Scientist: The target is a helicase associated domain-containing protein from Streptomycetaceae, possibly just one domain of it, and the binder is a nanobody.

Target: MQPLQAPSPTPAAGRAAKGPSKASQAFQRGLAALTQYIAREGHHRVPRSHTEQITVEGEVTPVRLGVFMSNTKQRRDKLGDPQRAALRELGIEWA

Starting nanobody: QVQLVESGGGLVQAGGSLTLSCVASGRTVRFPAMGWFRQAPGKEREFVAAISRIGGSTNYADSVKGRFTISRDDAKNTVYLQMNSLKPEETAVYYCAASLFFDYPPNEDYYQYWGQGTQVTVSS

A model of the two together, with the target as the first chain:
Amino acid sequence: MQPLQAPSPTPAAGRAAKGPSKASQAFQRGLAALTQYIAREGHHRVPRSHTEQITVEGEVTPVRLGVFMSNTKQRRDKLGDPQRAALRELGIEWA
Amino acid sequence: QVQLVESGGGLVQAGGSLTLSCVASGRTVRFPAMGWFRQAPGKEREFVAAISRIGGSTNYADSVKGRFTISRDDAKNTVYLQMNSLKPEETAVYYCAASLFFDYPPNEDYYQYWGQGTQVTVSS
């Protein structure tokens, strides 16, 4: 919510970009890898051992997507609202 | 294969308005972020505007704030750029771009898919 959005949040228009933490960057790379996987494969059934290559700042970067999916599901109680919204947007039902 | 196709470019007089469209095709997955960049003759490509699928948040280059509006229609996989009060220095090829990242910074290195561009010419 926060940005996502709550009755008393900071003003939403023109919201300043947040500086990314290392954990946030790692999660965003997992989401990017998942988005790319789904766009290619047409589904989100990712093999546990799968590594997906994505481009980050012009550099090809491996993401262990199968591990990301397993770990994220195991720790789903710790996800914040923006992370849950992103996963639901990608069709991840347990999020 | 993802394809981004821009349309709506053309010749317009200074002070005029123009709407660009960009359709994403080839897959059913909608991109987390889409945006526009532009490249004027002899200059580097620069960020113009971007919009997020989640929350609808937008980001604009300072030079276009208040005059340009980005929007999207997720059902059509289309992003729009409404350009008002156009200036001659905004003559450029405008490129649609799409990002796999939900944080869509104003840096072209974060966008993985690009259209071929559409020419916008603003005459004095």

What is the site like?

Colleague: It is mostly helical, with a short strand and loops alongside. Every structure and outcome here is a model's prediction, untested by experiment. Numbering runs sequentially along each chain, not by an antibody scheme. The starting nanobody cannot be placed reliably on the target.

Scientist: Each step edits the parent, the best nanobody so far. What does Tyr110→Glu in CDR3 do?

Colleague: It ranks worse. An aromatic ring becomes an acid, but neither version docks convincingly, so contacts offer no explanation.

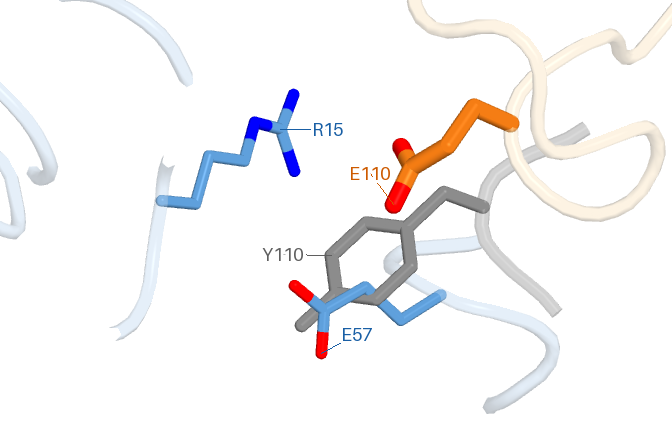
Tyr110→Glu with target Arg15 and Glu57; close-ups show old side chains gray, new ones orange and target residues blue. These views use one predicted model apiece and draw its polar contacts as dashes; only those that persist from model to model count as bonds in the text.

Scientist: And Phe102→Tyr, also in CDR3?

Colleague: The ranking holds about level. The added hydroxyl leaves the placement uncertain, and the parent stays.

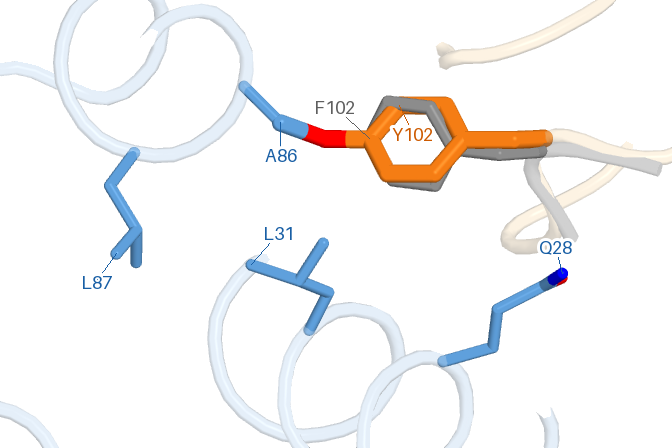
Phe102→Tyr, the old binder overlaid on the new pose, with target Gln28, Leu31 and Ala86.

Scientist: What about Phe101→Trp with Tyr113→Gly in that loop?

Colleague: The calculation has no real preference. Enlarging one ring and removing another still yields no dependable pose.

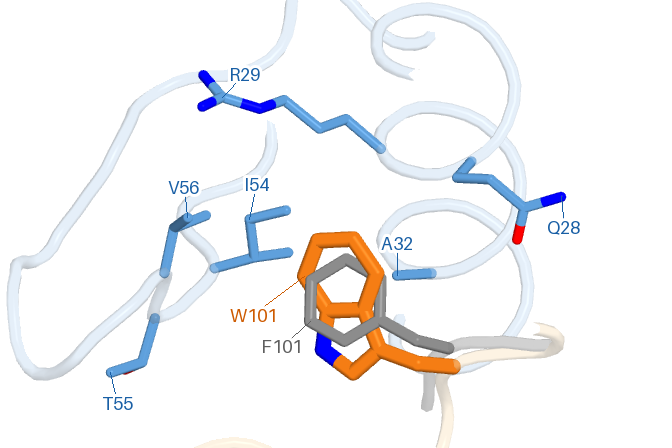
Phe101→Trp with target Ala32, Ile54 and Val56.

Scientist: Arg27→Asp in CDR1?

Colleague: Predicted binding is essentially unchanged. The charge reverses, but there is no defined interface to judge it against, and we keep the starting sequence.

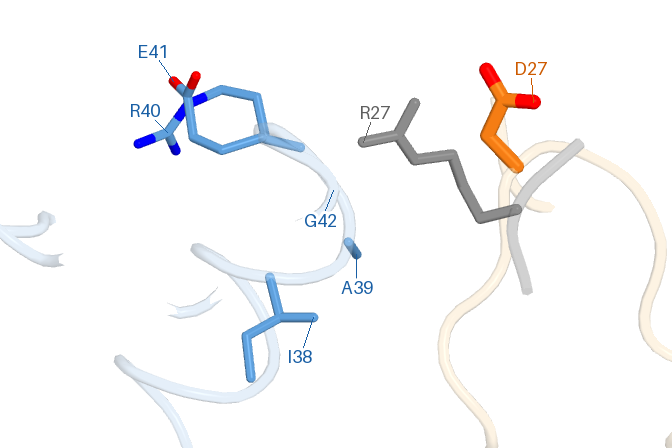
Arg27→Asp with target Arg40, Glu41 and Gly42.

Scientist: How about Ile54→Leu in CDR2 with Leu100→Val in CDR3?

Colleague: The pair is favored and becomes the parent. A credible pose appears: the binder's Leu54 rests on target Ala85, Ala86 and Glu89, and its Val100 on target Ala32, Thr35 and Gln36. Both edits stay hydrophobic, so a closer shape match to these alanine-bearing helices is plausible, though neither can be credited alone.

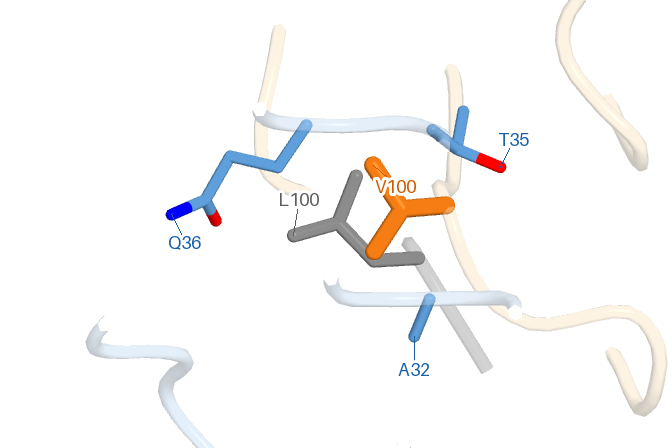
Leu100→Val with target Ala32, Thr35 and Gln36.

Scientist: Then Arg27→Glu with Arg30→Pro in CDR1?

Colleague: They rank far worse. In the parent, Arg27 lies against target Ala39 and Gly42 and hydrogen-bonds to the target's Arg40 backbone, while Arg30 forms a salt bridge with target Glu89. Neither replacement can make that bridge or match arginine's hydrogen-bond donors, which may be why the pose dissolves.

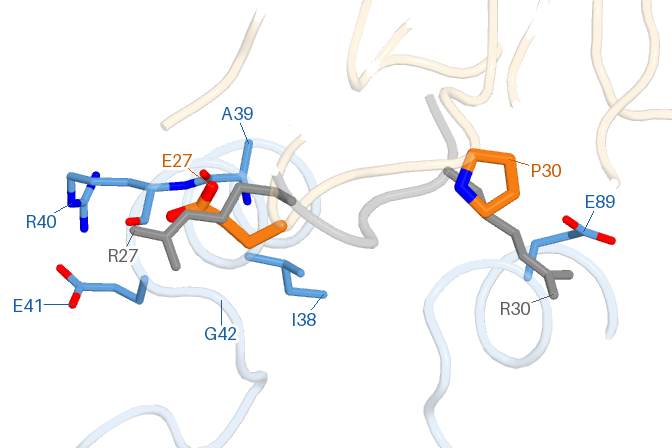
Arg27→Glu and Arg30→Pro overlaid on the earlier pose, with target Arg40, Gly42 and Glu89.

Scientist: What does Thr28→Tyr do in the same loop?

Colleague: Predicted binding is much stronger, and we carry it forward. The threonine has no lasting contact, whereas the tyrosine reaches target Ile38 and Leu90 and hydrogen-bonds to the target's Glu89 backbone. A large ring with a polar tip seems well suited to that spot.

The pose shifts too. Binder Arg27 gains a hydrogen bond to the target's Glu41 backbone and binder Phe101 meets target Ile54, while binder Val2 and Val29 lose contacts around target Ala39.

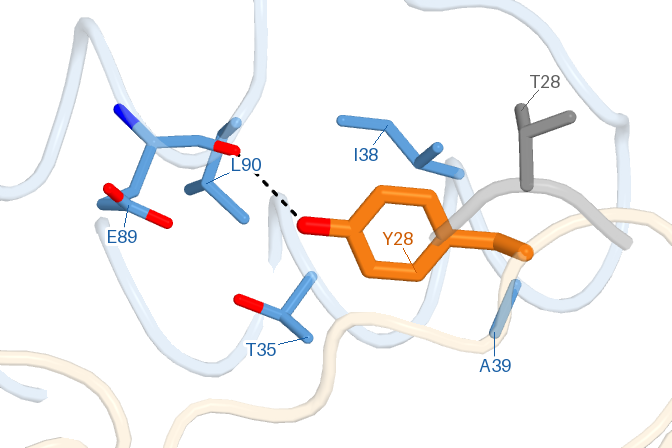
Thr28→Tyr with target Ile38, Glu89 and Leu90.

Scientist: Tyr110→Asp with Tyr113→Phe in CDR3?

Colleague: The calculation strongly disfavors them. The parent's Tyr110 touches and hydrogen-bonds to target Glu57; the aspartate instead pairs with target Arg15. Phe113 settles on target Ala39, which the tyrosine only grazes. The binder moves, its Tyr28 losing target Glu89 and Leu90, and its Phe101 losing target Ile54. The new contacts apparently cannot repay those losses.

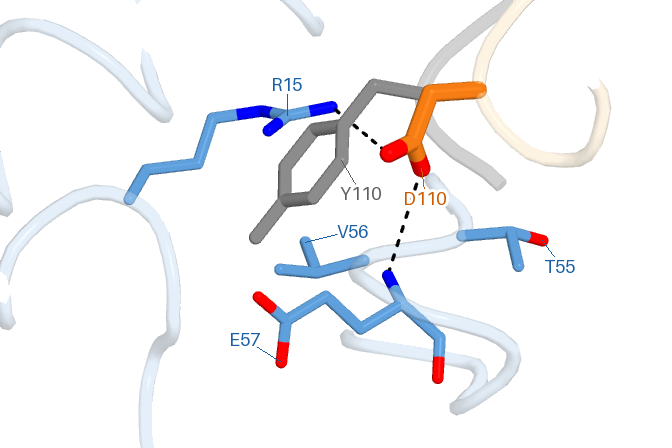
Tyr110→Asp with target Arg15 and Glu57.

Scientist: And Arg53→His in CDR2 with Tyr110→Arg?

Colleague: These are expected to hurt badly. The parent's Arg53 makes a salt bridge with target Glu89, which a shorter, mostly neutral histidine is unlikely to preserve. Tyr110's hydrogen bond to target Glu57 goes too, and no reliable pose remains. Either edit could be responsible.

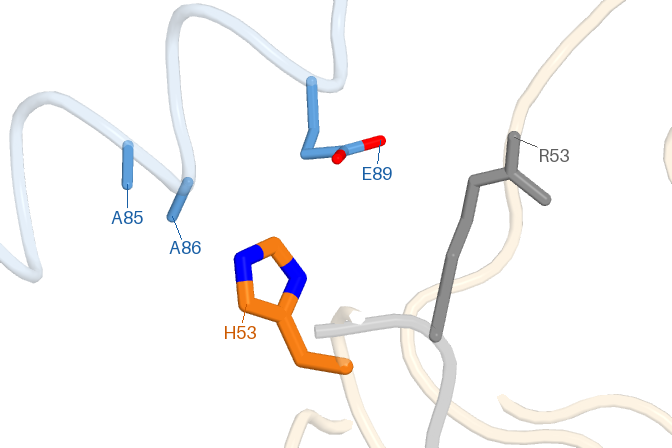
Arg53→His with target Ala85, Ala86 and Glu89.

Scientist: What about Val100→Ser alone?

Colleague: Predicted binding is much weaker. Serine still touches target Ala32 and Thr35 but loses Gln36, and the neighboring binder Phe101 comes off target Ile54 and Val56. Valine's compact hydrophobic shape probably both covers the helix and positions that ring.

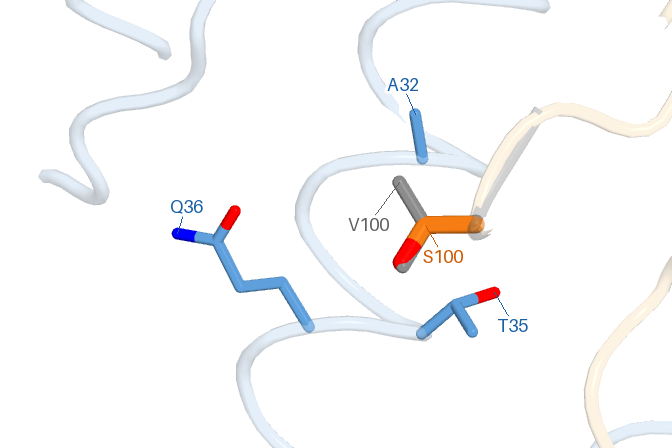
Val100→Ser with target Ala32, Thr35 and Gln36.

Scientist: Asp109→Ser with Tyr113→Ile in CDR3?

Colleague: That ranks worse. Serine touches target Glu57 just as aspartate does, but isoleucine gives up the tyrosine's faint contact with target Gln36 and Ala39. The pose shifts, bringing binder Phe102 onto target Glu89 while pulling binder Tyr28 off Glu89 and Leu90. That loss may be the main cost.

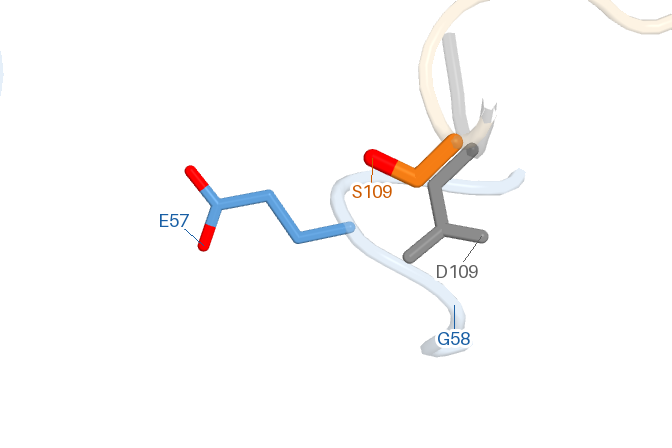
Asp109→Ser with target Glu57 and Gly58.

Scientist: How do Arg30→Leu and Asp109→Gly fare?

Colleague: They are heavily disfavored. Leucine drops the salt bridge to target Glu89 and finds no stable contact, while glycine only brushes target Thr55, Glu57 and Gly58. Both variants lacking binder Arg30 fare badly, which suggests its charge matters, although each carries a second edit.

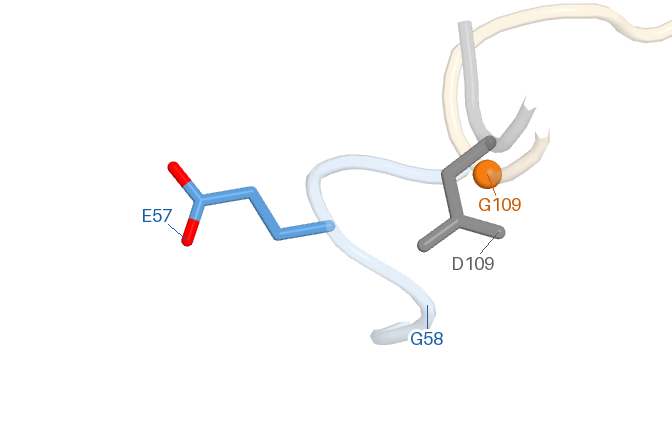
Asp109→Gly with target Glu57 and Gly58.

Scientist: And Pro105→Thr with Asp109→Ser, both in CDR3?

Colleague: This is expected to help, and it becomes the parent. Neither residue at binder position 105 holds a contact, and Ser109 stays against target Glu57. The pose shifts and binder Phe102 again meets target Glu89, now without costing Tyr28 its contacts. Removing an acid beside Glu57 might ease repulsion, but the same serine appears in a worse-ranked pair, so the accompanying edit evidently matters.

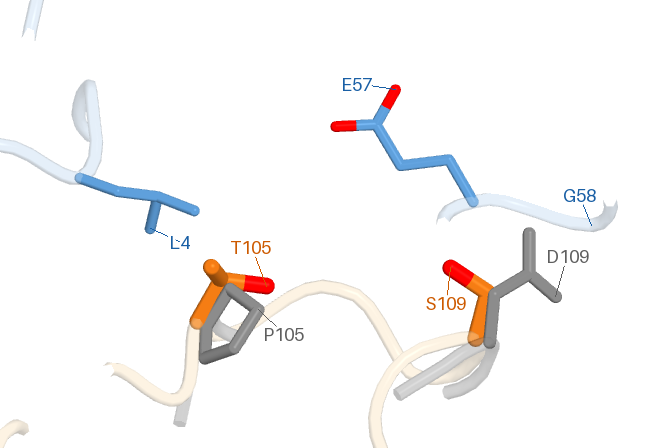
Asp109→Ser and Pro105→Thr with target Leu4, Glu57 and Gly58.

Scientist: What about Tyr104→Trp with Asn107→Lys in that loop?

Colleague: Predicted binding is stronger, so both are kept. Unlike the asparagine, which has no regular partner, Lys107 forms a salt bridge with target Glu57, while binder Ser109 loses its contact there. Neither ring at binder position 104 engages the target steadily. The charge pair is the likelier explanation, though it is not tested alone.

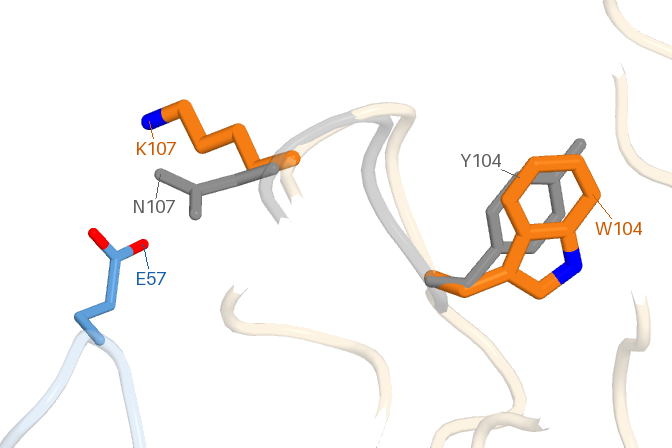
Tyr104→Trp and Asn107→Lys with target Glu57.

Scientist: Leu54→Ile with Phe102→Leu?

Colleague: The design ranks far worse. In the parent, Leu54 covers target Ala85 and Ala86, and Phe102 sits against target Leu31, Ala86 and Leu90. With one side chain rebranched and the other smaller, no trustworthy pose survives.

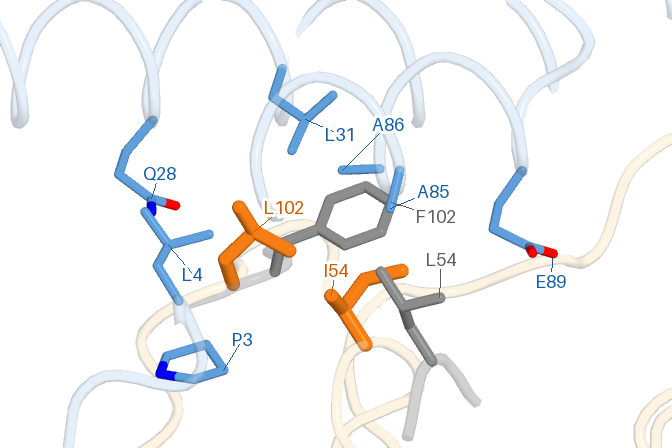
Phe102→Leu and Leu54→Ile with target Leu31, Ala85 and Ala86.

Scientist: And Phe102→Leu by itself?

Colleague: It too is strongly disfavored, and the pose is again lost. This edit alone is enough, so the previous step says little about Leu54→Ile. Leucine presumably cannot fill the hydrophobic patch around target Leu31, Ala86 and Leu90 as a broad ring does.

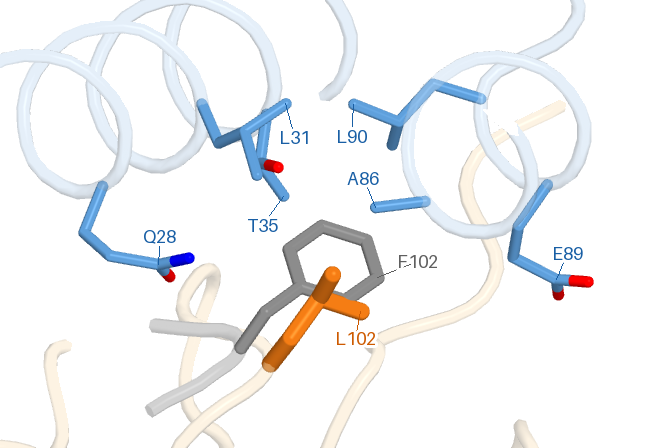
Phe102→Leu overlaid on the earlier pose, with target Leu31, Ala86 and Leu90.

Scientist: Which design comes out best overall?

Colleague: The one carrying Thr28→Tyr, Ile54→Leu, Leu100→Val, Tyr104→Trp, Pro105→Thr, Asn107→Lys and Asp109→Ser. It ranks far better than the start, with a confidently predicted interface.

Final nanobody: QVQLVESGGGLVQAGGSLTLSCVASGRYVRFPAMGWFRQAPGKEREFVAAISRLGGSTNYADSVKGRFTISRDDAKNTVYLQMNSLKPEETAVYYCAASVFFDWTPKESYYQYWGQGTQVTVSS

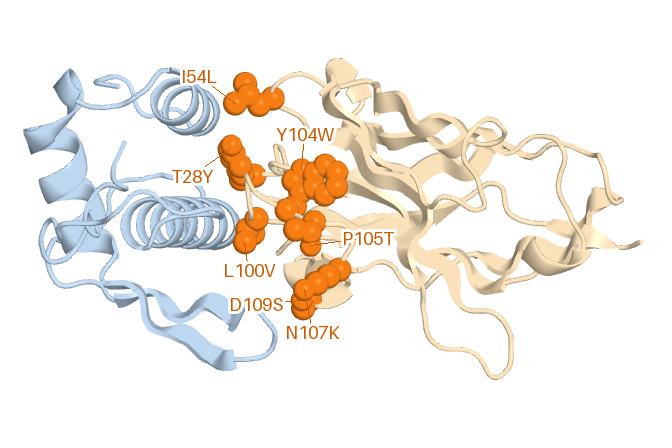
The whole final complex, target pale blue and binder pale orange, with side chains that differ from the start as orange spheres.

Scientist: So what does this target want from a binder?

Colleague: The predictions favor well-fitted hydrophobic side chains on its helices. Single edits support this most directly: tyrosine at binder position 28 against target Ile38 and Leu90, valine at 100 against target Ala32, Thr35 and Gln36, and an aromatic ring at 102 against target Leu31, Ala86 and Leu90. Binder Leu54 covers target Ala85 and Ala86, and binder Phe101 reaches target Ile54 and Val56.

Around these, the predictions favor positive charges and hydrogen-bond donors, on evidence from paired edits. Binder Arg30 and Arg53 pair with target Glu89, binder Lys107 and Tyr110 engage target Glu57, and binder Arg27 bonds to the backbone of target Arg40 and Glu41.

They argue against serine at binder position 100, leucine at 102, stripping away those arginines, an acid at 110, and edits that gain peripheral contacts while dislodging the binder's Tyr28.